# Mutating an antibody Fv against a MoaD/ThiS family protein

The target, a MoaD/ThiS family protein from Actinomycetota: MRVEIKPLYPLNKRVEGGWREFPEGSTPREILEALGFSPPEIREMRVAVDGALVDMDLPVNEGTTLVLMATLAGG

The starting Fv, numbered sequentially along each chain: VH: EVQLQQSGPELVRPGASMKISCKASGYTFTKYAMNWVKQSHGKNLEWIGLILPRNGAASYNQKFKGKATLTVDKSSSTAYMELLSLTSEDSAVYYCARFTITFDDNSLEEYWGQGTTLTVSS VL: QAVVTQESALTTSPGETVTLTCRSSTGAESGLNFANWVQEKPDHLFTGLIGGTSNRLPGVPARFSGSLIGDKAALTITGAQTEDEAIYFCALIGPSPQVFGGGTKLTVL

Structure prediction before any mutation:
């Protein structure tokens, strides 16, 4: 399954954007884990699919663009 | 032109289930999440959930888990919301809406259905 | 869960400037903090006005503008017109599902 990873600032400094391969039916949580994010880090992140913020456990499919956002903890 | 055409108003008895339809036109149905919103008479709008027409996966506001079920029919570009075990508290106007966040400029596009009035009475 | 607070009603006159506000009970402790404004006219007609706090959506008259004032999002109508009589909802988009305010009924007399 090909998913386009689109990290927003500041995550674009940690993860290079682009198309990557993941197991069919992967969730955003599983994708983020495969990209090297830990569970505490994922708690401080948000993801968007098809123009909407989505749950970390909502399965995605072939050709999805996954937008990655860090929460701005502390303000 | 983006249009969301909802099914007509419904009068139902407590304990019944009912399904609202939302037919999309003017855009590629499978590219955008479809949202559902409840408007109680003169009260705040409540987000019910969304569905990805691409794969049929749905996400729900915790308040509506077990109350609402979202589905899609890609062949007819139609989204559905089924409401279960209806009570008078479910009497409201329900909307489908396409809320699209454009992350390049942090803007939102909003397209709303005309609303479906549900009245639950004995 | 966040509560979004708006004025319940405001009255203005044609040609006047009026500002509607929108405030979250939880503040901006995480996520993308931007407000969206939508207008509801009779027969449940919803029209998006402002996205991303300040971005006027296509086709929206220039008299509508969005901003931040302190910890509040604001919708300003500069030179209000009689057709602006409507209910205006603020929606905050952040770390959780979209949260709507209770709406402000704007009367233009």
């Amino acid at each position: 399954m090909r998913v386009e990873i689109k990290p927003l600032y500041p995550l674009n400094k940690r993860v290079e954007g682009g198309w990557r391969e993941f197991p069919e039916g992967s969730t955003p949580r599983e994708i983020l884990e495969a990209l090297g994010f830990s569970p505490p880090e994922i708690r401080e992140m948000r993801v968007a699919v098809d123009g909407a913020l989505v749950d970390m456990d909502l399965p995605v499919n072939e050709g999805t663009t996954l937008v990655l956002m860090a929460t701005l903890a502390g303000g | 032109e983006v249009q969301l055409q909802q099914s007509g108003p419904e009068l139902v008895r407590p304990g019944a289930s009912m399904k609202i339809s939302c037919k999309a036109s003017g855009y590629t149905f499978t590219k955008y999440a479809m949202n559902w919103v409840k408007q109680s008479h003169g009260k705040n709008l409540e987000w019910i959930g969304l569905i990805l027409p691409r794969n049929g996966a749905a996400s729900y506001n915790q308040k509506f888990k077990g109350k609402a079920t979202l589905t899609v029919d890609k062949s007819s570009s139609t989204a559905y919301m089924e409401l279960l075990s209806l009570t008078s508290e479910d009497s409201a106007v329900y909307y489908c809406a396409r809320f699209t966040i454009t992350f390049d400029d942090n803007s939102l596009e909003e397209y709303w259905g005309q609303g479906t009035t549900l009245t639950v009475s004995s | 869960q966040a509560v979004v607070t708006q004025e319940s009603a405001l009255t203005t006159s044609p040609g006047e400037t009026v500002t509607l506000t929108c405030r979250s009970s939880t503040g901006a402790e995480s996520g993308l903090n931007f407000a969206n404004w939508v207008q509801e006219k009779p027969d449940h007609l919803f029209t998006g006005l402002i996205g991303g706090t300040s971005n006027r959506l296509p086709g929206v008259p220039a008299r509508f503008s969005g901003s931040l004032i302190g910890d509040k999002a604001a919708l300003t109508i500069t030179g209000a017109q009689t057709e602006d009589e409507a209910i205006y909802f603020c929606a905050l988009i952040g770390p959780s599902p979209q949260v709507f305010g209770g709406g402000t009924k704007l009367t233009v007399l």

All structures and binding outcomes here were predicted by computation, not measured.

## 1. Light-chain G31I

Light-chain G31I scored about level with the starting design, which remained the running best. Neither glycine nor isoleucine at this CDR-L1 position made steady target contact, so the added hydrophobic surface apparently went unused.

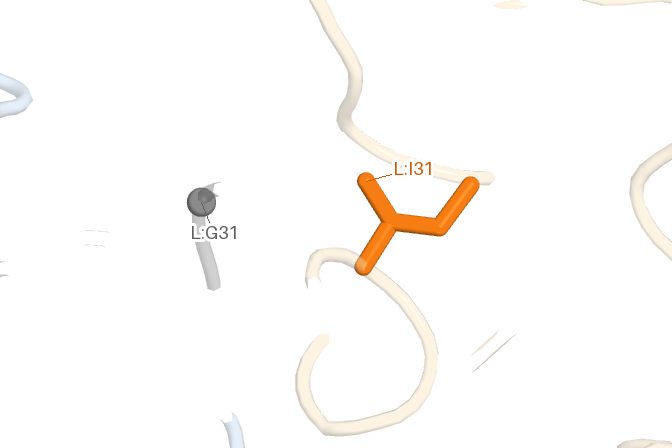
Light-chain G31I, with the old residue gray and the new orange; target residues, blue in other close-ups, are too distant to appear. These views use one predicted model apiece and draw its polar contacts as dashes; the description keeps to bonds found in a majority of the models.

## 2. Heavy-chain L52F

Heavy-chain L52F ranked far lower than the running best. The CDR-H2 leucine had rested against target V49 and L58; phenylalanine kept V49 but exchanged L58 for target A52 and V54. Despite a new light-chain hydrogen bond, heavy-chain A33 lost its backbone hydrogen bond to target D50, and heavy-chain D104 its salt bridge to target K6. The ring was probably too bulky to fit without disturbing them.

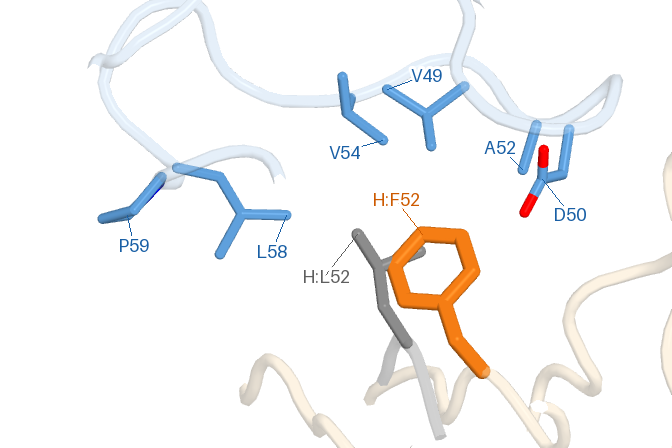
Heavy-chain L52F with target V49, D50, A52, V54, L58 and P59.

## 3. Light-chain P95G

Light-chain P95G left the ranking essentially unchanged. The CDR-L3 proline had leaned on target R46, whereas glycine only grazed target L53. New contacts may have compensated: heavy-chain F103 reached target L53, and light-chain S96 hydrogen-bonded to target D55.

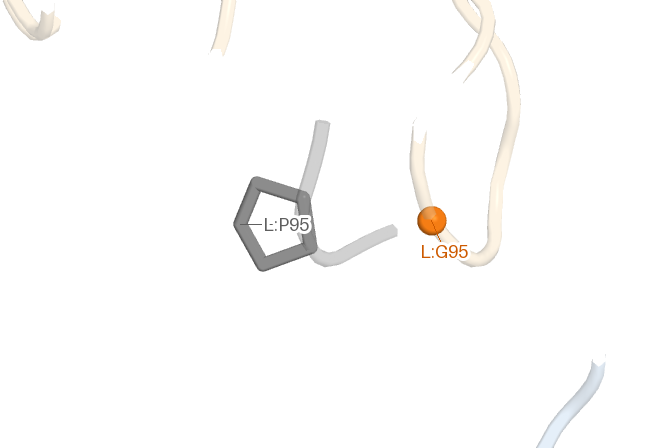
Light-chain P95G, with no target residue near enough to draw.

## 4. Heavy-chain Y32T/L52Y/A57V

Heavy-chain Y32T/L52Y/A57V scored far below the running best. Originally, the CDR-H1 tyrosine brushed target D50, and both CDR-H2 residues met target L58. The mutant could not be placed reliably, leaving no contacts to interpret. The ring at heavy-chain 52 was a plausible cause, given design 2, but was not isolated.

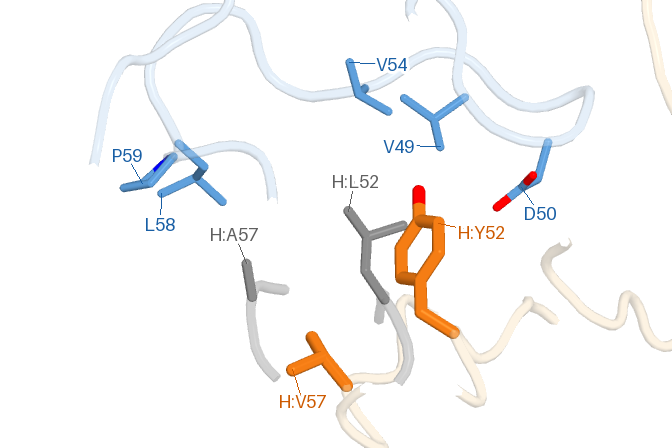
Heavy-chain L52Y/A57V with target V49, D50, V54, L58 and P59.

## 5. Heavy-chain L50F

With heavy-chain L50F, the design ranked alongside the running best. Leucine had skimmed target A52, L53, V54 and L58 from CDR-H2; phenylalanine settled against target A52. The pose shifted, separating heavy-chain L52 from target V49 and heavy-chain F103 from target A48 and V67. Gain and losses seemingly cancelled.

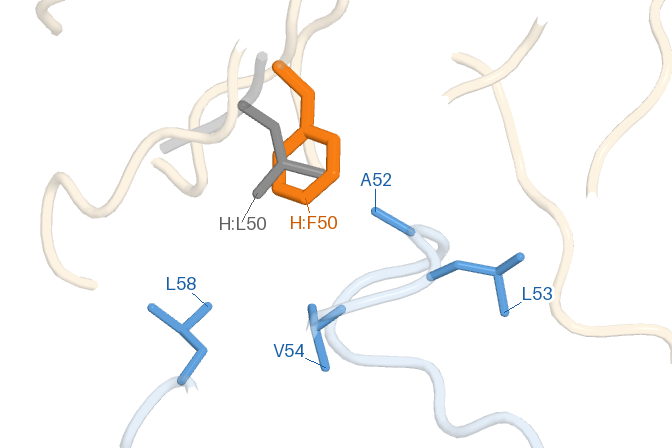
Heavy-chain L50F with target A52, L53, V54 and L58.

## 6. Heavy-chain R54H/F103A and light-chain G31Y

Heavy-chain R54H/F103A with light-chain G31Y ranked much lower. Histidine, shorter than arginine and usually neutral, traded the salt bridge with target D50 for a hydrogen bond to target N61. In CDR-H3, phenylalanine had covered target L8, A48, V67 and M69, while alanine scarcely reached L8. The tyrosine only brushed target R46, and the salt bridge to target K6 disappeared. Lost charge pairing and hydrophobic burial could both have contributed.

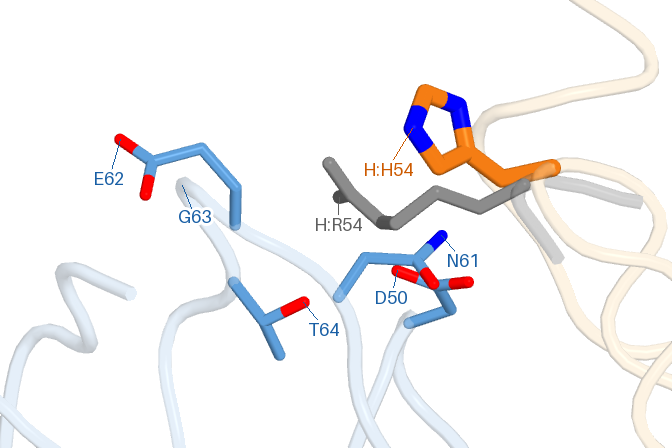
Heavy-chain R54H with target D50, N61, E62, G63 and T64.

## 7. Light-chain P95N

Light-chain P95N scored about the same as the running best. Asparagine retained only a trace of proline's contact with target R46. Together with design 3, this suggested that the proline's packing was dispensable.

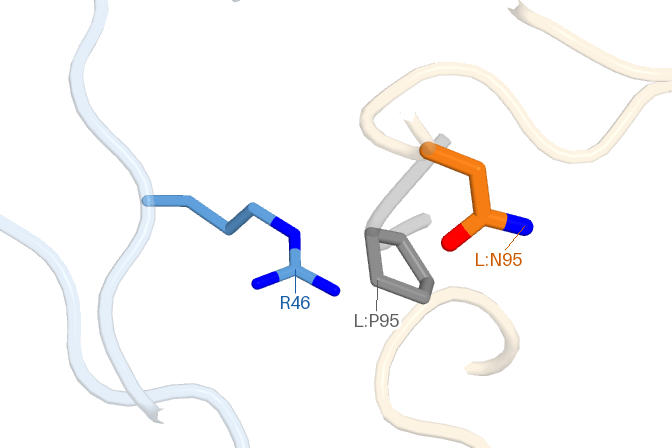
Light-chain P95N with target R46.

## 8. Heavy-chain L52Y/I101F and light-chain A28G

Combining heavy-chain L52Y/I101F with light-chain A28G put the design far below the running best. Heavy-chain I101 had made a backbone hydrogen bond with target G51 and lain against target L53; light-chain A28 had no stable contact. No dependable pose emerged to explain the drop, though an aromatic had again replaced the leucine beside target V49 and L58.

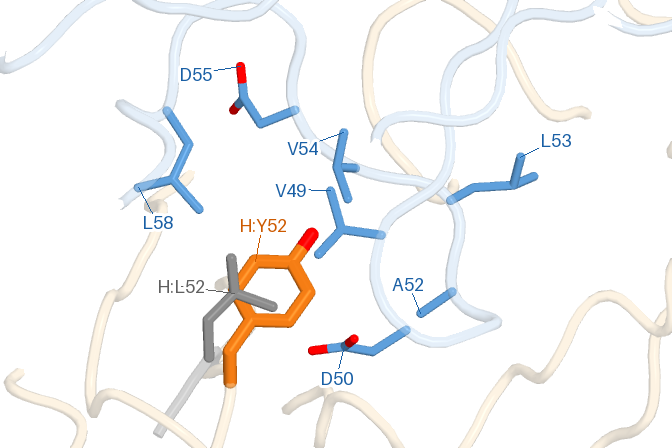
Heavy-chain L52Y with target V49, D50, A52, L53, V54, D55 and L58.

## 9. Light-chain S96L

Light-chain S96L scored above the starting design and became the running best. Serine had made no lasting contact from CDR-L3, but leucine packed against target D55, and heavy-chain F103 gained contact with target L53. Leucine cannot pair with aspartate's charge, so the benefit probably came from added packing.

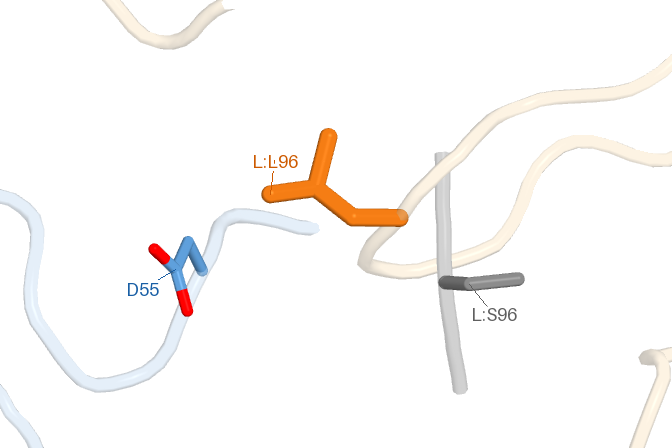
Light-chain S96L with target D55.

## 10. Heavy-chain Y32L/L50F and light-chain E29D

Heavy-chain Y32L/L50F with light-chain E29D ranked lower than the new running best. Heavy-chain 32 and light-chain 29 touched the target only lightly before and after, while the phenylalanine pressed against target A52 and L53. As in design 5, the pose shifted and heavy-chain F103 left target A48. Heavy-chain L52 also left target L58, and fresh contacts with target V67 and M69 apparently failed to compensate.

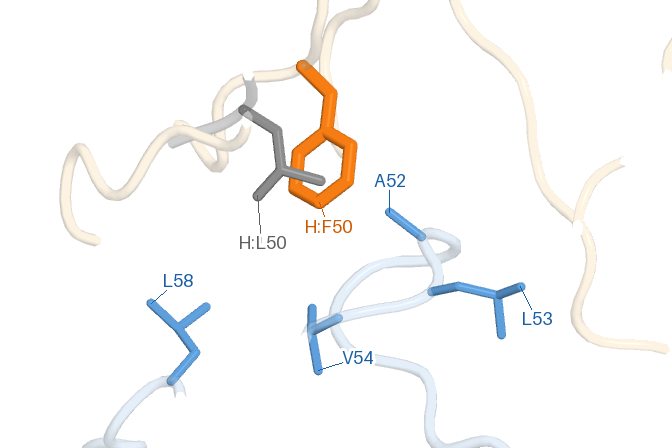
Heavy-chain L50F with target A52, L53, V54 and L58.

## 11. Heavy-chain N55R/A57L and light-chain L96F

The design carrying heavy-chain N55R/A57L and light-chain L96F scored far below the running best. The CDR-H2 asparagine had hydrogen-bonded to the backbone of target P59 and rested on target N61. Arginine instead formed a salt bridge with target D50, which lost its backbone bond to heavy-chain A33, possibly a costly exchange. The new leucine only grazed target L58, while phenylalanine lay against target V54 and D55.

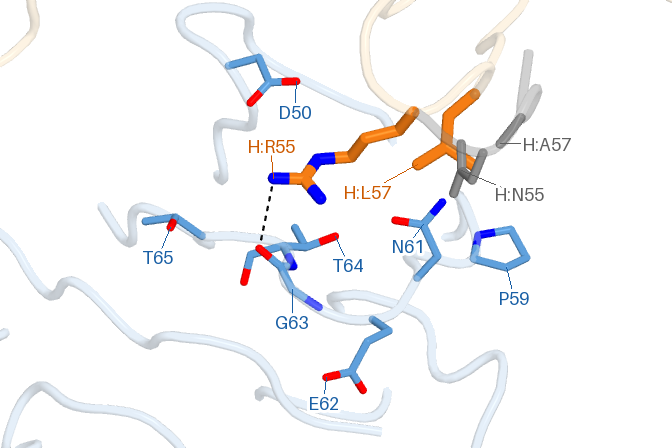
Heavy-chain N55R/A57L with target D50, P59 and N61 through T65.

## 12. Heavy-chain L50G/A57W and light-chain P95S

Heavy-chain L50G/A57W plus light-chain P95S ranked far lower. Both heavy-chain positions had touched target L58, but neither now held a steady contact, and serine barely reached target R46. The pose moved, adding contacts with target V67, A70 and T71 while heavy-chain R54 left target N61. Reshaping CDR-H2 so drastically may have unseated it.

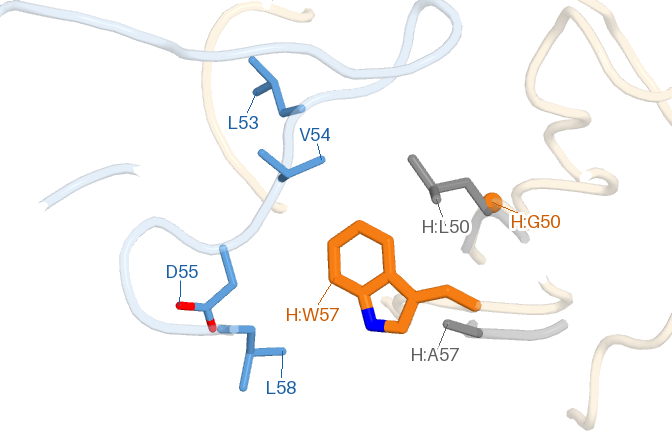
Heavy-chain L50G/A57W with target L53, V54, D55 and L58.

## 13. Heavy-chain Y32G/N55R/A58G

Heavy-chain Y32G/N55R/A58G fell far below the running best. The glycines replaced residues with only marginal contacts. Arginine again left target P59 and N61 to pair with target D50, and heavy-chain A33 again lost its backbone bond. This echo of design 11 cast suspicion on the arginine, although it was never tested alone.

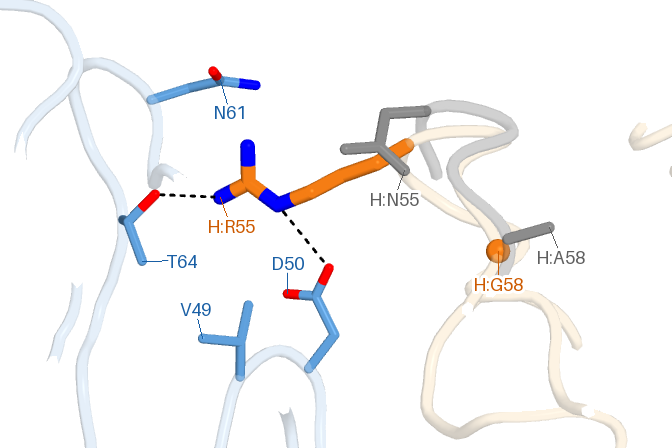
Heavy-chain N55R/A58G with target V49, D50, N61 and T64.

## 14. Heavy-chain K31S/A33G/N55D

Heavy-chain K31S/A33G/N55D ranked higher and became the running best. In CDR-H1, serine grazed target D50 as lysine had, and glycine preserved the backbone bond. Aspartate, a good hydrogen-bond acceptor, bonded to target N61 where asparagine had bonded to target P59.

In the shifted pose, heavy-chain L50 engaged target A52, heavy-chain R54 swapped target N61 for T64, and light-chain F34 reached target T71, while heavy-chain L52 left target L58. No single mutation could be credited.

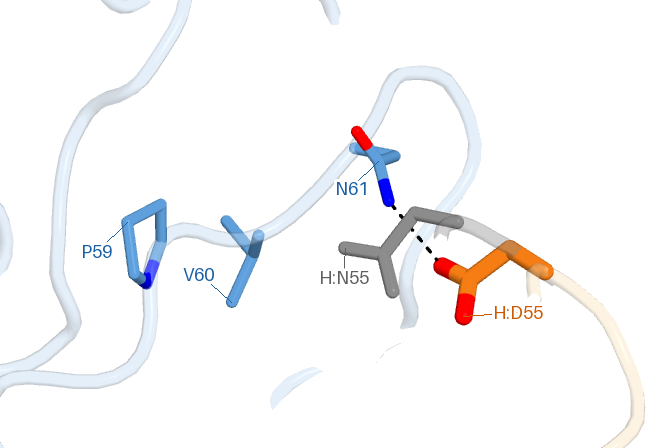
Heavy-chain N55D with target P59, V60 and N61.

## 15. Light-chain E29R

Light-chain E29R scored roughly even with the running best and was not kept. Glutamate had brushed target R46; arginine brushed target L72 and A73. Heavy-chain I101 gained target M69 as light-chain F34 lost target T71. Charge seemed to matter little at this peripheral CDR-L1 position.

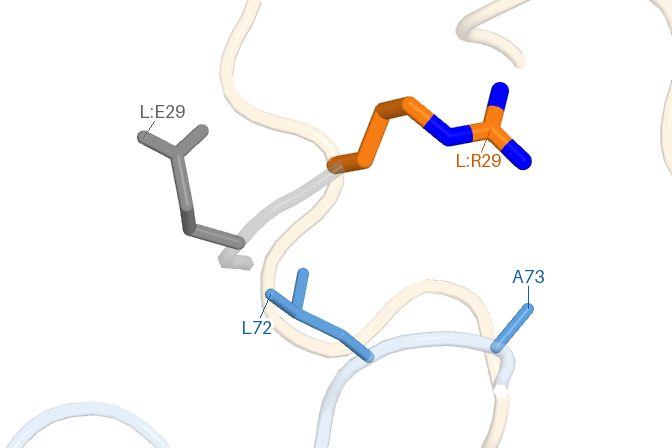
Light-chain E29R with target L72 and A73.

## What the predictions favor

Design 14 was the overall best, combining light-chain S96L with heavy-chain K31S/A33G/N55D. It ranked far higher than the start, with a confidently predicted interface.

Its sequence: VH: EVQLQQSGPELVRPGASMKISCKASGYTFTSYGMNWVKQSHGKNLEWIGLILPRDGAASYNQKFKGKATLTVDKSSSTAYMELLSLTSEDSAVYYCARFTITFDDNSLEEYWGQGTTLTVSS VL: QAVVTQESALTTSPGETVTLTCRSSTGAESGLNFANWVQEKPDHLFTGLIGGTSNRLPGVPARFSGSLIGDKAALTITGAQTEDEAIYFCALIGPLPQVFGGGTKLTVL

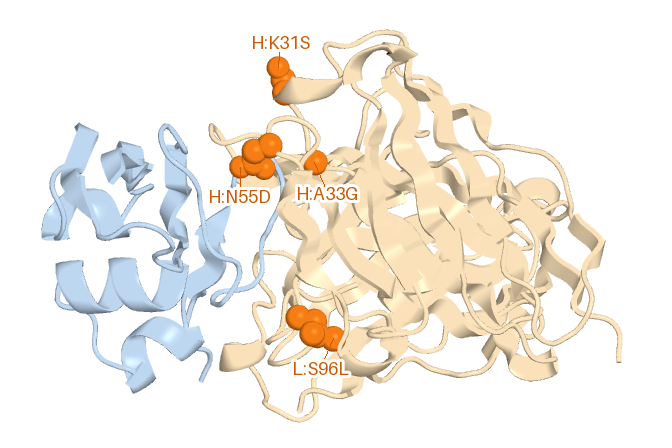
The final complex, with the target pale blue, the binder pale orange and mutated side chains as orange spheres.

The predictions favor a polar grip on the target's loops. Heavy-chain G33 and I101 supply backbone hydrogen bonds to target D50 and G51, heavy-chain R54 pairs its positive charge with target D50, and a short polar residue at heavy-chain 55 meets target N61.

Hydrophobic packing surrounds that grip: leucines at heavy-chain 50 and 52 against target V49, A52 and V54; isoleucines at heavy-chain 101 and light-chain 93 against target L53; and an aromatic at heavy-chain 103 over target L8, A48 and V67. Light-chain N33 and F34 meet target L72 and T71, while light-chain 93 and 94 make backbone hydrogen bonds to target R46. Leucine at light-chain 96 helped when introduced, though its contact was not among the main ones in the final pose.

The clearest thing to avoid is an aromatic at heavy-chain 52. On evidence from combined mutations only, the predictions also disfavor arginine at heavy-chain 55, larger residues at heavy-chain 57, and losing heavy-chain R54 and F103 together.